Design review of a minibinder against a Nitrospirota pyrophosphohydrolase

The target is a nucleoside triphosphate pyrophosphohydrolase family protein from Nitrospirota. Its site is mostly helical and combines aromatic and aliphatic side chains with many acidic residues and a few basic ones.

Target sequence: MYEAQKMVREFHKEFDIHVAESPGLPDPKTMVLRERLIQEEFDELKEALKAENLPAIAKELADLLYVVYGTAVSYGIDMAPVFREVQRSNMSKVGGYKREDGKWVKPPTYSPARVAPILESQQKRSASGRTENRR

Starting design, a 90-residue minibinder: QKLSPEELRAENARELRRIMRRELRKRRAGKRKGGGAEDDDVDVQIQLLQWRMLRAARRLAEEAGSPELGKALLKQTKALTREVLRKIFQ

Here is the predicted structure of the unmutated complex.
């Protein structure tokens, strides 16, 4: 798990904000809350961008990351392997080209991100009753 | 330009009052037009307001330059948030 996500998880525990133990959809209220928090921090970032204030922009970028990781914490998702798989897939698009009609053609080496097996693996680790495994 | 610990606490309290007053104005406008805080559940509204107050306190805590003063501001915010929530959701 990324250190930033661990910090946010500790913040959730300290302030009694939702934490999930394994990947899954939380209750509808938590889902709405996480969406609203991300939107609110994005709006704050837009204000900092308008002000052209680099320290404020950096701060709002950090706050946006904070609530995005908070969503991962509430959905029980370890983002580290998910982000690495997305990065792998994105980099597999190298060698593509753009057609005259503007459509992008992917190279033969392209493969889409496969996130479901990663979440399934994280669910299996939680279901096994693992609590303090150091891996 | 650096605020004293007392000035930081006063600024934190002022900011939380501004957040509270803004929320009360929104609720009055929504009630007159036949809607409250829209479709959000009360628990969602409470947690969103708590986040706004904690965010404001974290910003001031970063300006404090001291982990101890930063923790004091967050503790002050927890106490003030209870009072604000009582006034808004009573």
């Amino acid at each position: 798990m990324y250190e930033a996500q661990k910090m946010v998880r500790e913040f959730h525990k300290e302030f009694d904000i939702h934490v999930a133990e394994s990947p899954g959809l939380p209750d509808p209220k938590t889902m709405v809350l996480r969406e609203r928090l991300i939107q609110e921090e994005f709006d704050e970032l837009k204000e900092a961008l308008k002000a052209e204030n680099l320290p404020a922009i950096a701060k709002e970028l950090a706050d946006l990351l904070y609530v995005v990781y908070g969503t991962a914490v509430s959905y029980g998702i370890d983002m580290a392997p998910v982000f690495r798989e997305v990065q792998r897939s994105n980099m597999s698009k190298v060698g593509g080209y753009k057609r005259e009609d503007g459509k992008w053609v992917k190279p033969p080496t392209y493969s889409p991100a496969r996130v479901a097996p990663i979440l399934e693996s994280q669910q299996k680790r939680s279901a096994s009753g693992r609590t303090e495994n150091r891996r | 330009q650096k605020l004293s610990p007392e000035e930081l606490r006063a600024e934190n309290a002022r900011e939380l009052r501004r957040i509270m007053r803004r929320e009360l104005r929104k609720r009055r406008a929504g009630k007159r037009k036949g809607g409250g805080a829209e479709d959000d559940d009360v628990d969602v509204q409470i947690q969103l307001l708590q986040w706004r107050m904690l965010r404001a306190a974290r910003r001031l805590a970063e300006e404090a330059g001291s982990p101890e003063l930063g923790k004091a501001l967050l503790k002050q915010t927890k106490a003030l948030t209870r009072e604000v929530l009582r006034k808004i959701f009573q």

The binder initially meets the site through its second helix, with Lys78 reaching over from the third. All structures and effects described here are computed predictions, and none is measured in an experiment. Each round mutates the running best and is compared with it.

Round 1. Arg58Pro replaces a second-helix arginine that lies against target Phe11 and forms a salt bridge with target Asp63. Predicted affinity decreases sharply, and the binder can no longer be placed reliably. Proline lacks a backbone amide hydrogen, so it probably disrupts the helix that carries most of the interface.

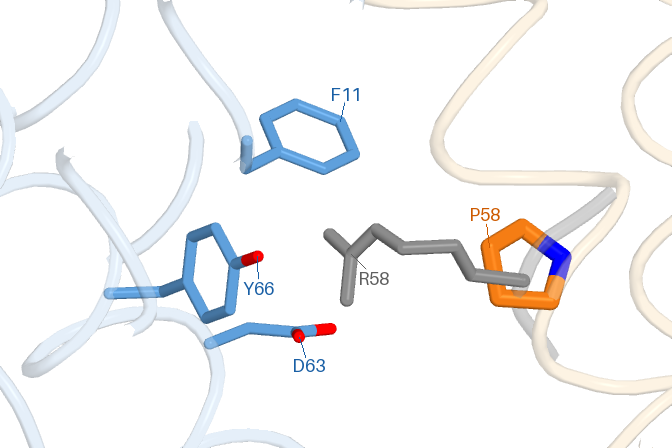
Arg58Pro overlaid on the earlier pose, with the old side chain gray, the new one orange, and target Phe11, Asp63 and Tyr66 blue. Each close-up shows one of several predicted models, with close polar atoms joined by dashes; the text goes by what most predictions agree on, which may be fewer bonds.

Round 2. Asp40Gln neutralizes a binder residue that pairs with target Arg36. The predicted effect is negative, and the binding geometry becomes uncertain. Losing the charge pair with nothing to compensate may contribute, but there are no dependable contacts to confirm it.

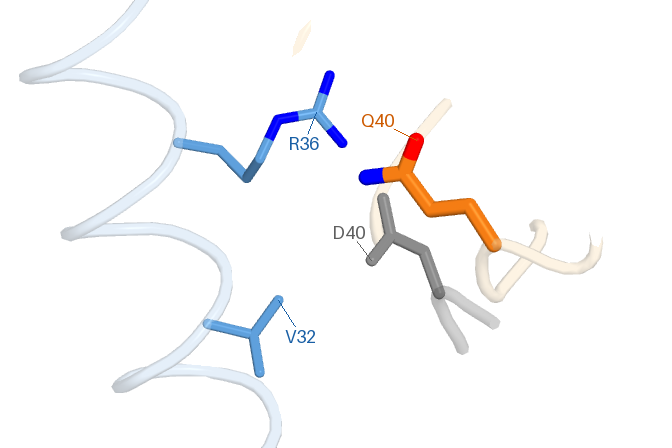
Asp40Gln beside target Val32 and Arg36.

Round 3. Arg59Asn shortens a side chain that bridges to target Glu44, Glu60 and Asp63 while touching the like-charged target Lys59. The mutation is predicted to be harmless, but it brings no clear gain and is not kept. The asparagine touches and hydrogen-bonds to that lysine, so relief from repulsion may offset the lost salt bridges.

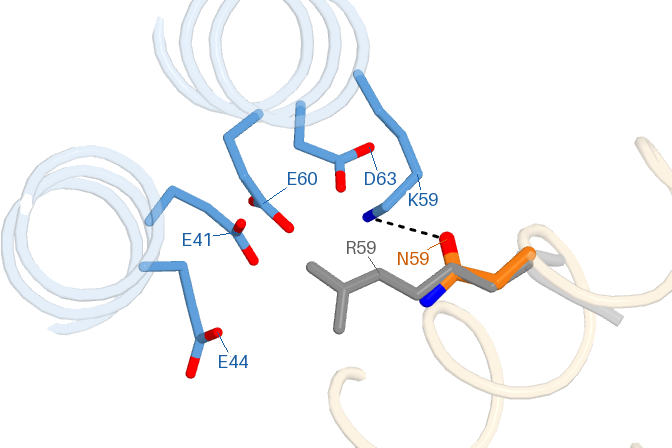
Arg59Asn among target Glu44, Lys59, Glu60 and Asp63.

Round 4. Asp41Ala and Arg52Tyr replace the binder's salt-bridge partners for target Lys29 and Glu40, respectively. Together they are predicted to be harmful, and no trustworthy pose emerges. Poorer charge matching is a plausible cause, though the two effects cannot be separated.

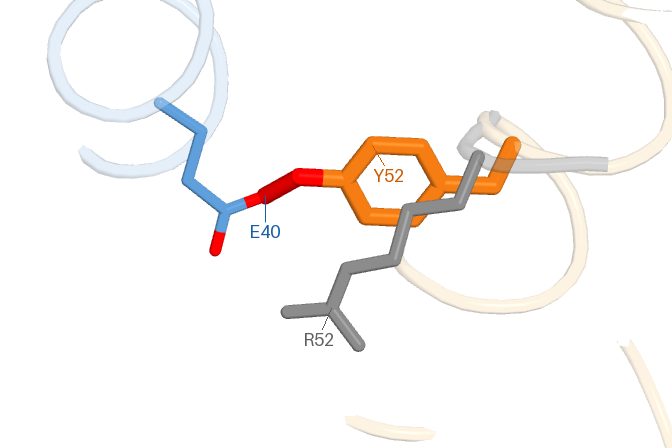
Arg52Tyr next to target Glu40.

Round 5. Asp43Pro alters another partner of target Lys29, while Arg52Glu reverses the charge facing target Glu40. The predicted effect is strongly negative, leaving the binder's placement unresolved. Either a proline within the helix or an acid facing an acid could be responsible.

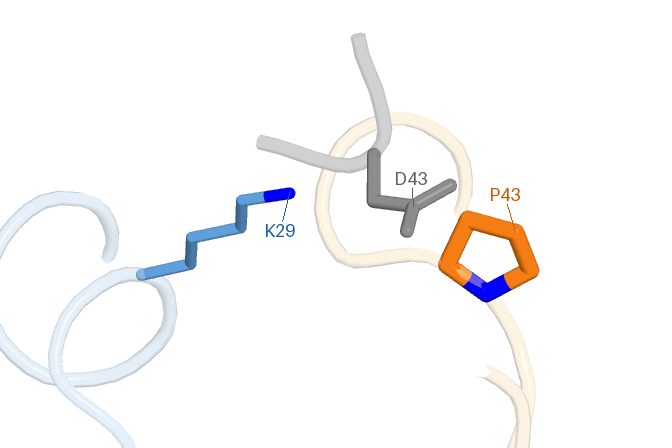
Asp43Pro near target Lys29.

Round 6. Asp43Phe replaces the same partner of target Lys29, and Leu85Lys changes a third-helix residue with no consistent target contact. Predicted affinity increases, and this variant becomes the running best. Binder Phe43 rests against target Lys29 and Leu33, binder Arg55 gains a salt bridge to target Glu44, and the new lysine finds no steady partner. The ring plausibly suits the leucine and the hydrocarbon stem of the target lysine, although neither mutation is tested alone.

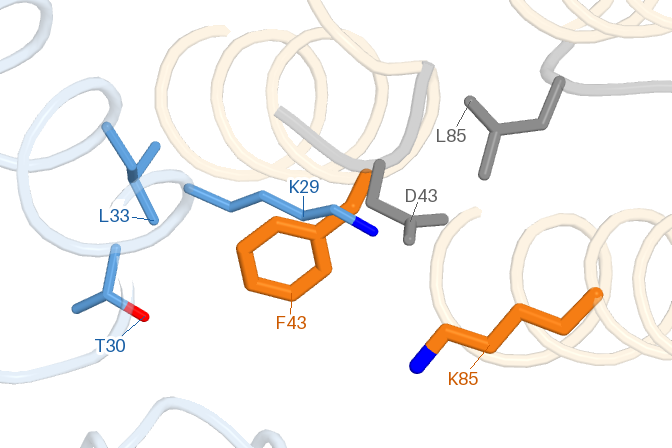
Asp43Phe and Leu85Lys, with target Lys29, Thr30 and Leu33.

Round 7. Asp40Ile and Arg58His exchange residues that pair with target Arg36 and Asp63, respectively. Predicted affinity is about unchanged, so the running best stays. The isoleucine touches target Lys29 and Val32, while the histidine holds no lasting contact. Binder Arg55 picks up target Asp63, and binder Arg59 and Lys78 lose bridges to target Glu60 and Glu14. These gains and losses may cancel.

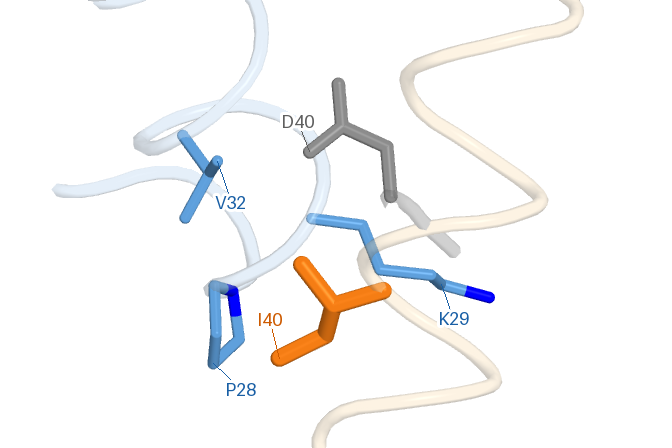
Asp40Ile near target Pro28, Lys29 and Val32, with the old binder overlaid on the new pose.

Round 8. Val44Gln changes a residue nestled against target Lys29, Val32 and Leu33, and Arg55Lys changes one that bridges to target Glu40, Glu41 and Glu44. The pair is predicted to be helpful and is carried forward. The glutamine still touches target Val32 and Leu33 and adds hydrogen bonds to target Arg36 and the Lys29 backbone. The lysine keeps the bridges to target Glu41 and Glu44. Elsewhere, binder Asp40 meets target Lys29, binder Asp41 pairs with target Arg36, and binder Gln50 hydrogen-bonds to the target Phe15 backbone. Adding polar bonds while retaining packing may explain the joint benefit.

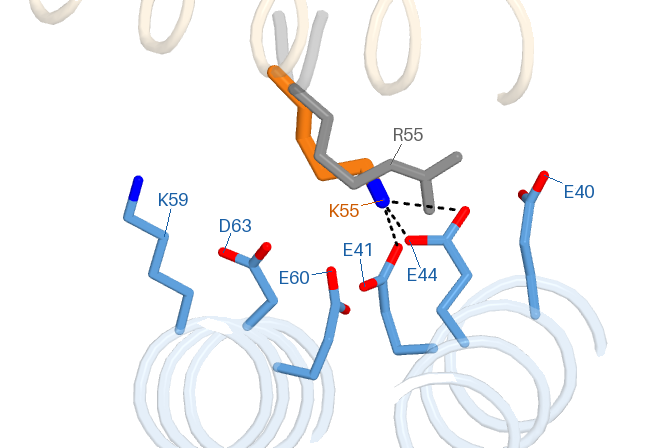
Arg55Lys among target Glu40, Glu41, Glu44 and Asp63.

Round 9. Leu48Trp enlarges a residue lying on target Leu33, Arg36 and Leu37. Trp51Arg replaces a ring that contacts target Phe11, Leu37, Tyr66 and Val67 and hydrogen-bonds to target Glu41. Predicted affinity decreases greatly, with no reliable bound arrangement. Crowding at binder position 48, a charge in a largely nonpolar pocket, or both are likely causes.

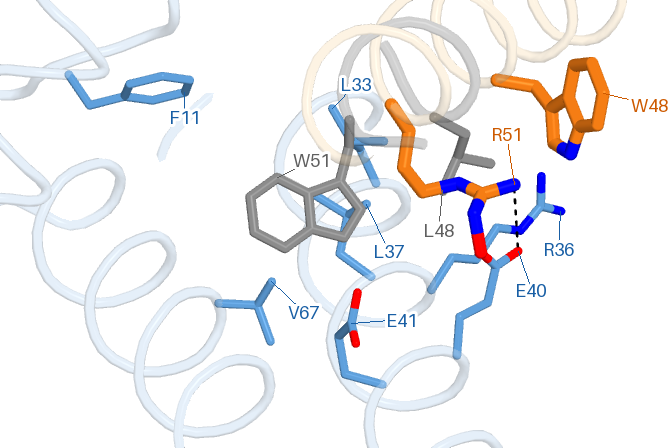
Trp51Arg and Leu48Trp with target Phe11, Leu33, Leu37, Glu41 and Val67.

Round 10. Asp41Glu lengthens the binder acid paired with target Arg36 by one methylene group. The predicted effect is positive, and the mutation joins the running best. The salt bridge has the same partner, so the contacts do not explain the gain, though extra reach may allow better geometry.

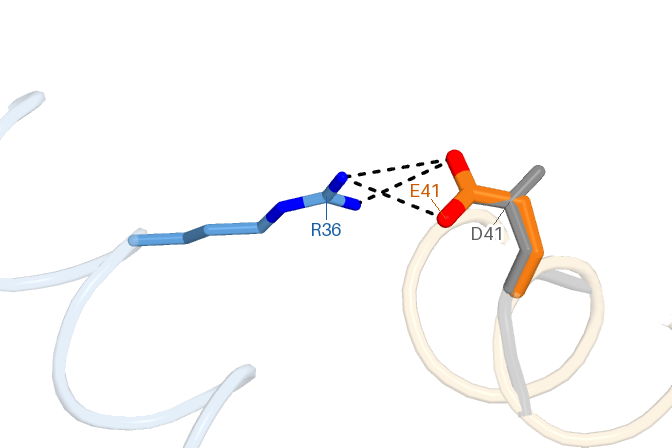
Binder Asp41Glu beside target Arg36.

Round 11. Leu74Val trims a third-helix residue that touches target Phe15. This is predicted to be harmful. Valine still reaches the ring, while binder Gln50 loses its hydrogen bond to the same residue's backbone. The shorter, beta-branched side chain may cover the ring less well or make the helix less stable.

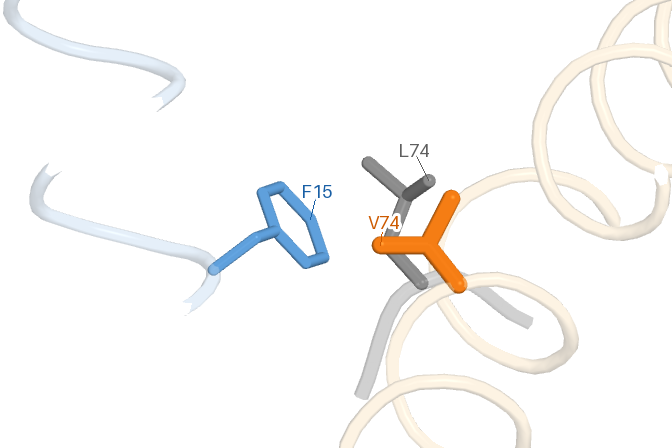
Leu74Val next to target Phe15.

Round 12. Leu54Phe puts an aromatic ring where leucine contacts target Phe11 and Phe15. The predicted effect is neutral, and leucine is retained. Phenylalanine touches both rings, binder Phe43 gains contact with target Leu33, and binder Lys55 bridges to target Glu40. The binder's Gln50 hydrogen bond disappears here too, suggesting that its loss need not be costly.

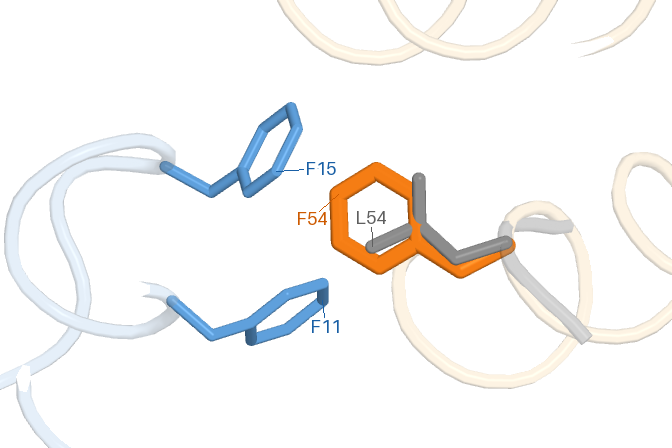
Leu54Phe with target Phe11 and Phe15.

Round 13. Phe43Gln removes the ring resting on target Lys29, and Gln47Val shortens a neighbor of target Leu33. The combination is predicted to be very harmful. The new glutamine has no stable contact, while valine touches target Ile17 and Leu33. Binder Glu41 and Gln44 both lose their bonds to target Arg36, which suggests that this end of the helix sits less favorably.

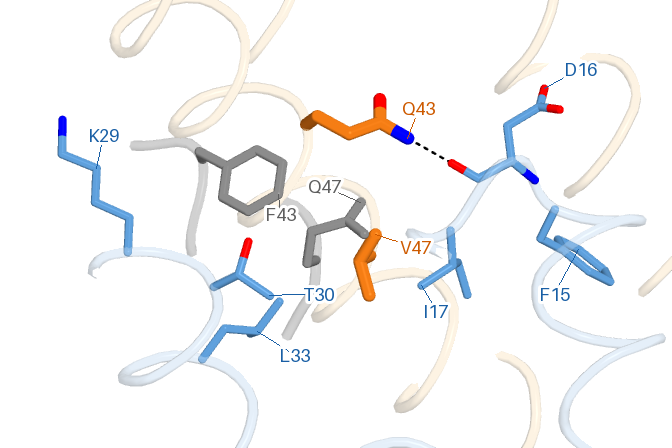
Gln47Val and Phe43Gln near target Ile17, Lys29 and Leu33.

Round 14. Asp40Tyr replaces an acid touching target Lys29. Lys78Arg changes a residue that lies on target Phe15 and engages both the side chain and backbone of target Glu14. Predicted affinity decreases steeply. Tyrosine still touches target Lys29, and arginine keeps the salt bridge and ring contact but loses the backbone hydrogen bond. Binder Arg52 also loses its packing against target Glu40. These modest changes do not fully explain so large a drop.

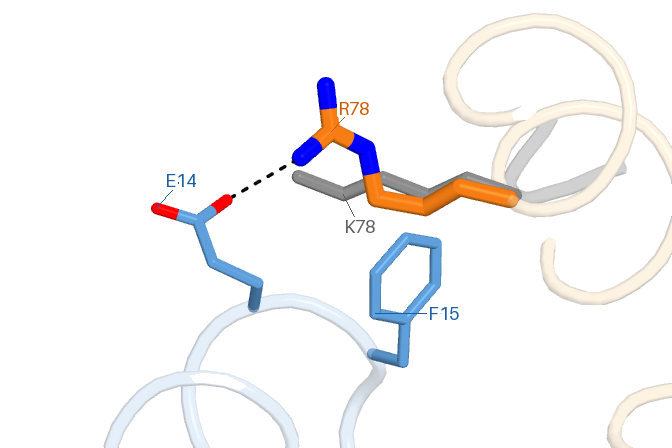
Lys78Arg beside target Glu14 and Phe15.

Round 15. Phe43Tyr and Gln47Trp enlarge the residues touching target Lys29 and Leu33, respectively. A large negative effect is predicted. Both contacts persist and tryptophan also reaches target Ile17, while binder Gln50 loses its backbone partner. The added bulk may shift the helix, but the contacts give no clear cause.

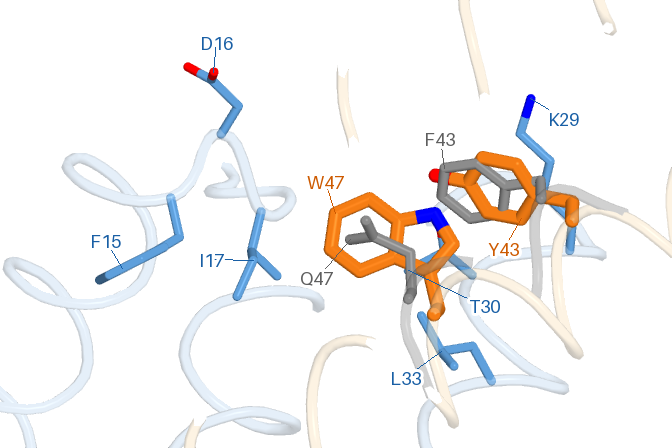
Gln47Trp and Phe43Tyr with target Ile17, Lys29 and Leu33.

Round 16. Leu54Lys introduces a charge where leucine meets target Phe11 and Phe15, and Lys78His replaces the partner of target Glu14 and Phe15. Together they are predicted to be severely harmful. The new lysine touches only target Phe11, which binder Trp51 no longer reaches. Histidine stays on target Phe15 but trades Glu14 for a hydrogen bond to target Asp16. Disturbed aromatic packing and the missing salt bridge could both contribute.

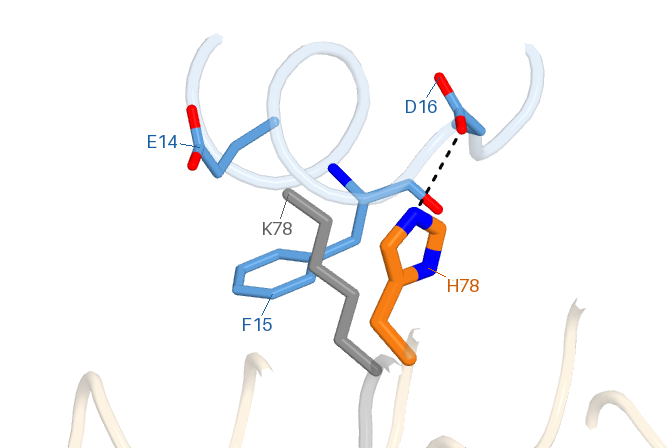
Lys78His near target Glu14, Phe15 and Asp16.

Round 17. Leu48Arg changes the leucine lying on target Leu33, Arg36 and Leu37, while Trp51Met removes the ring held among target Phe11, Leu37, Glu41, Tyr66 and Val67. Predicted affinity decreases markedly, and the complex cannot be modelled with confidence. Arginine may be repelled by target Arg36, and methionine offers neither the broad face nor the hydrogen-bond donor of tryptophan.

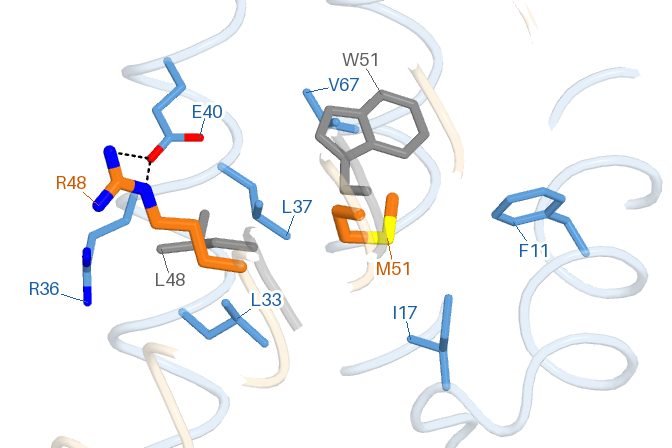
Trp51Met and Leu48Arg among target Phe11, Leu33, Arg36, Leu37 and Val67.

The best design overall is the round 10 variant, carrying Asp41Glu, Asp43Phe, Val44Gln, Arg55Lys and Leu85Lys. Its predicted affinity is far higher than that of the start, and its interface is modelled with confidence.

Final sequence: QKLSPEELRAENARELRRIMRRELRKRRAGKRKGGGAEDDEVFQQIQLLQWRMLKAARRLAEEAGSPELGKALLKQTKALTREVKRKIFQ

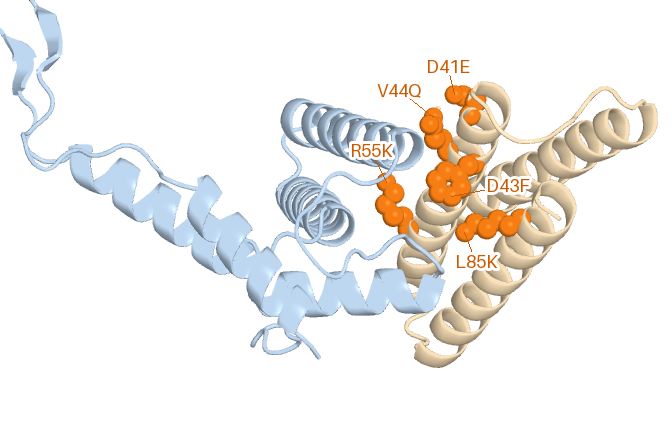
The final complex, with the target pale blue, the binder pale orange and side chains that differ from the start as orange spheres.

The predictions favor a nonpolar center on an unbroken second helix. Binder Leu48 covers target Leu33 and Leu37, and binder Trp51 sits among target Phe11, Leu37, Tyr66 and Val67 while bonding to target Glu41, although these two positions are only tested together. Around target Phe15, the binder does best with leucine or phenylalanine at 54 and leucine rather than valine at 74.

Toward target Lys29 and Arg36, the favored binder combination is glutamate at 41, phenylalanine at 43 and glutamines at 44 and 47. Binder Arg52, Lys55 and Lys78 supply positive charges for target Glu40, Glu41, Glu44 and Glu14, whereas the salt bridges from binder positions 58 and 59 appear more dispensable. The predictions argue against proline in the second helix. On the evidence of paired mutations, they also discourage charges at binder positions 48, 51 and 54, an acid at 52, extra bulk at 43 and 47, and replacing Lys78.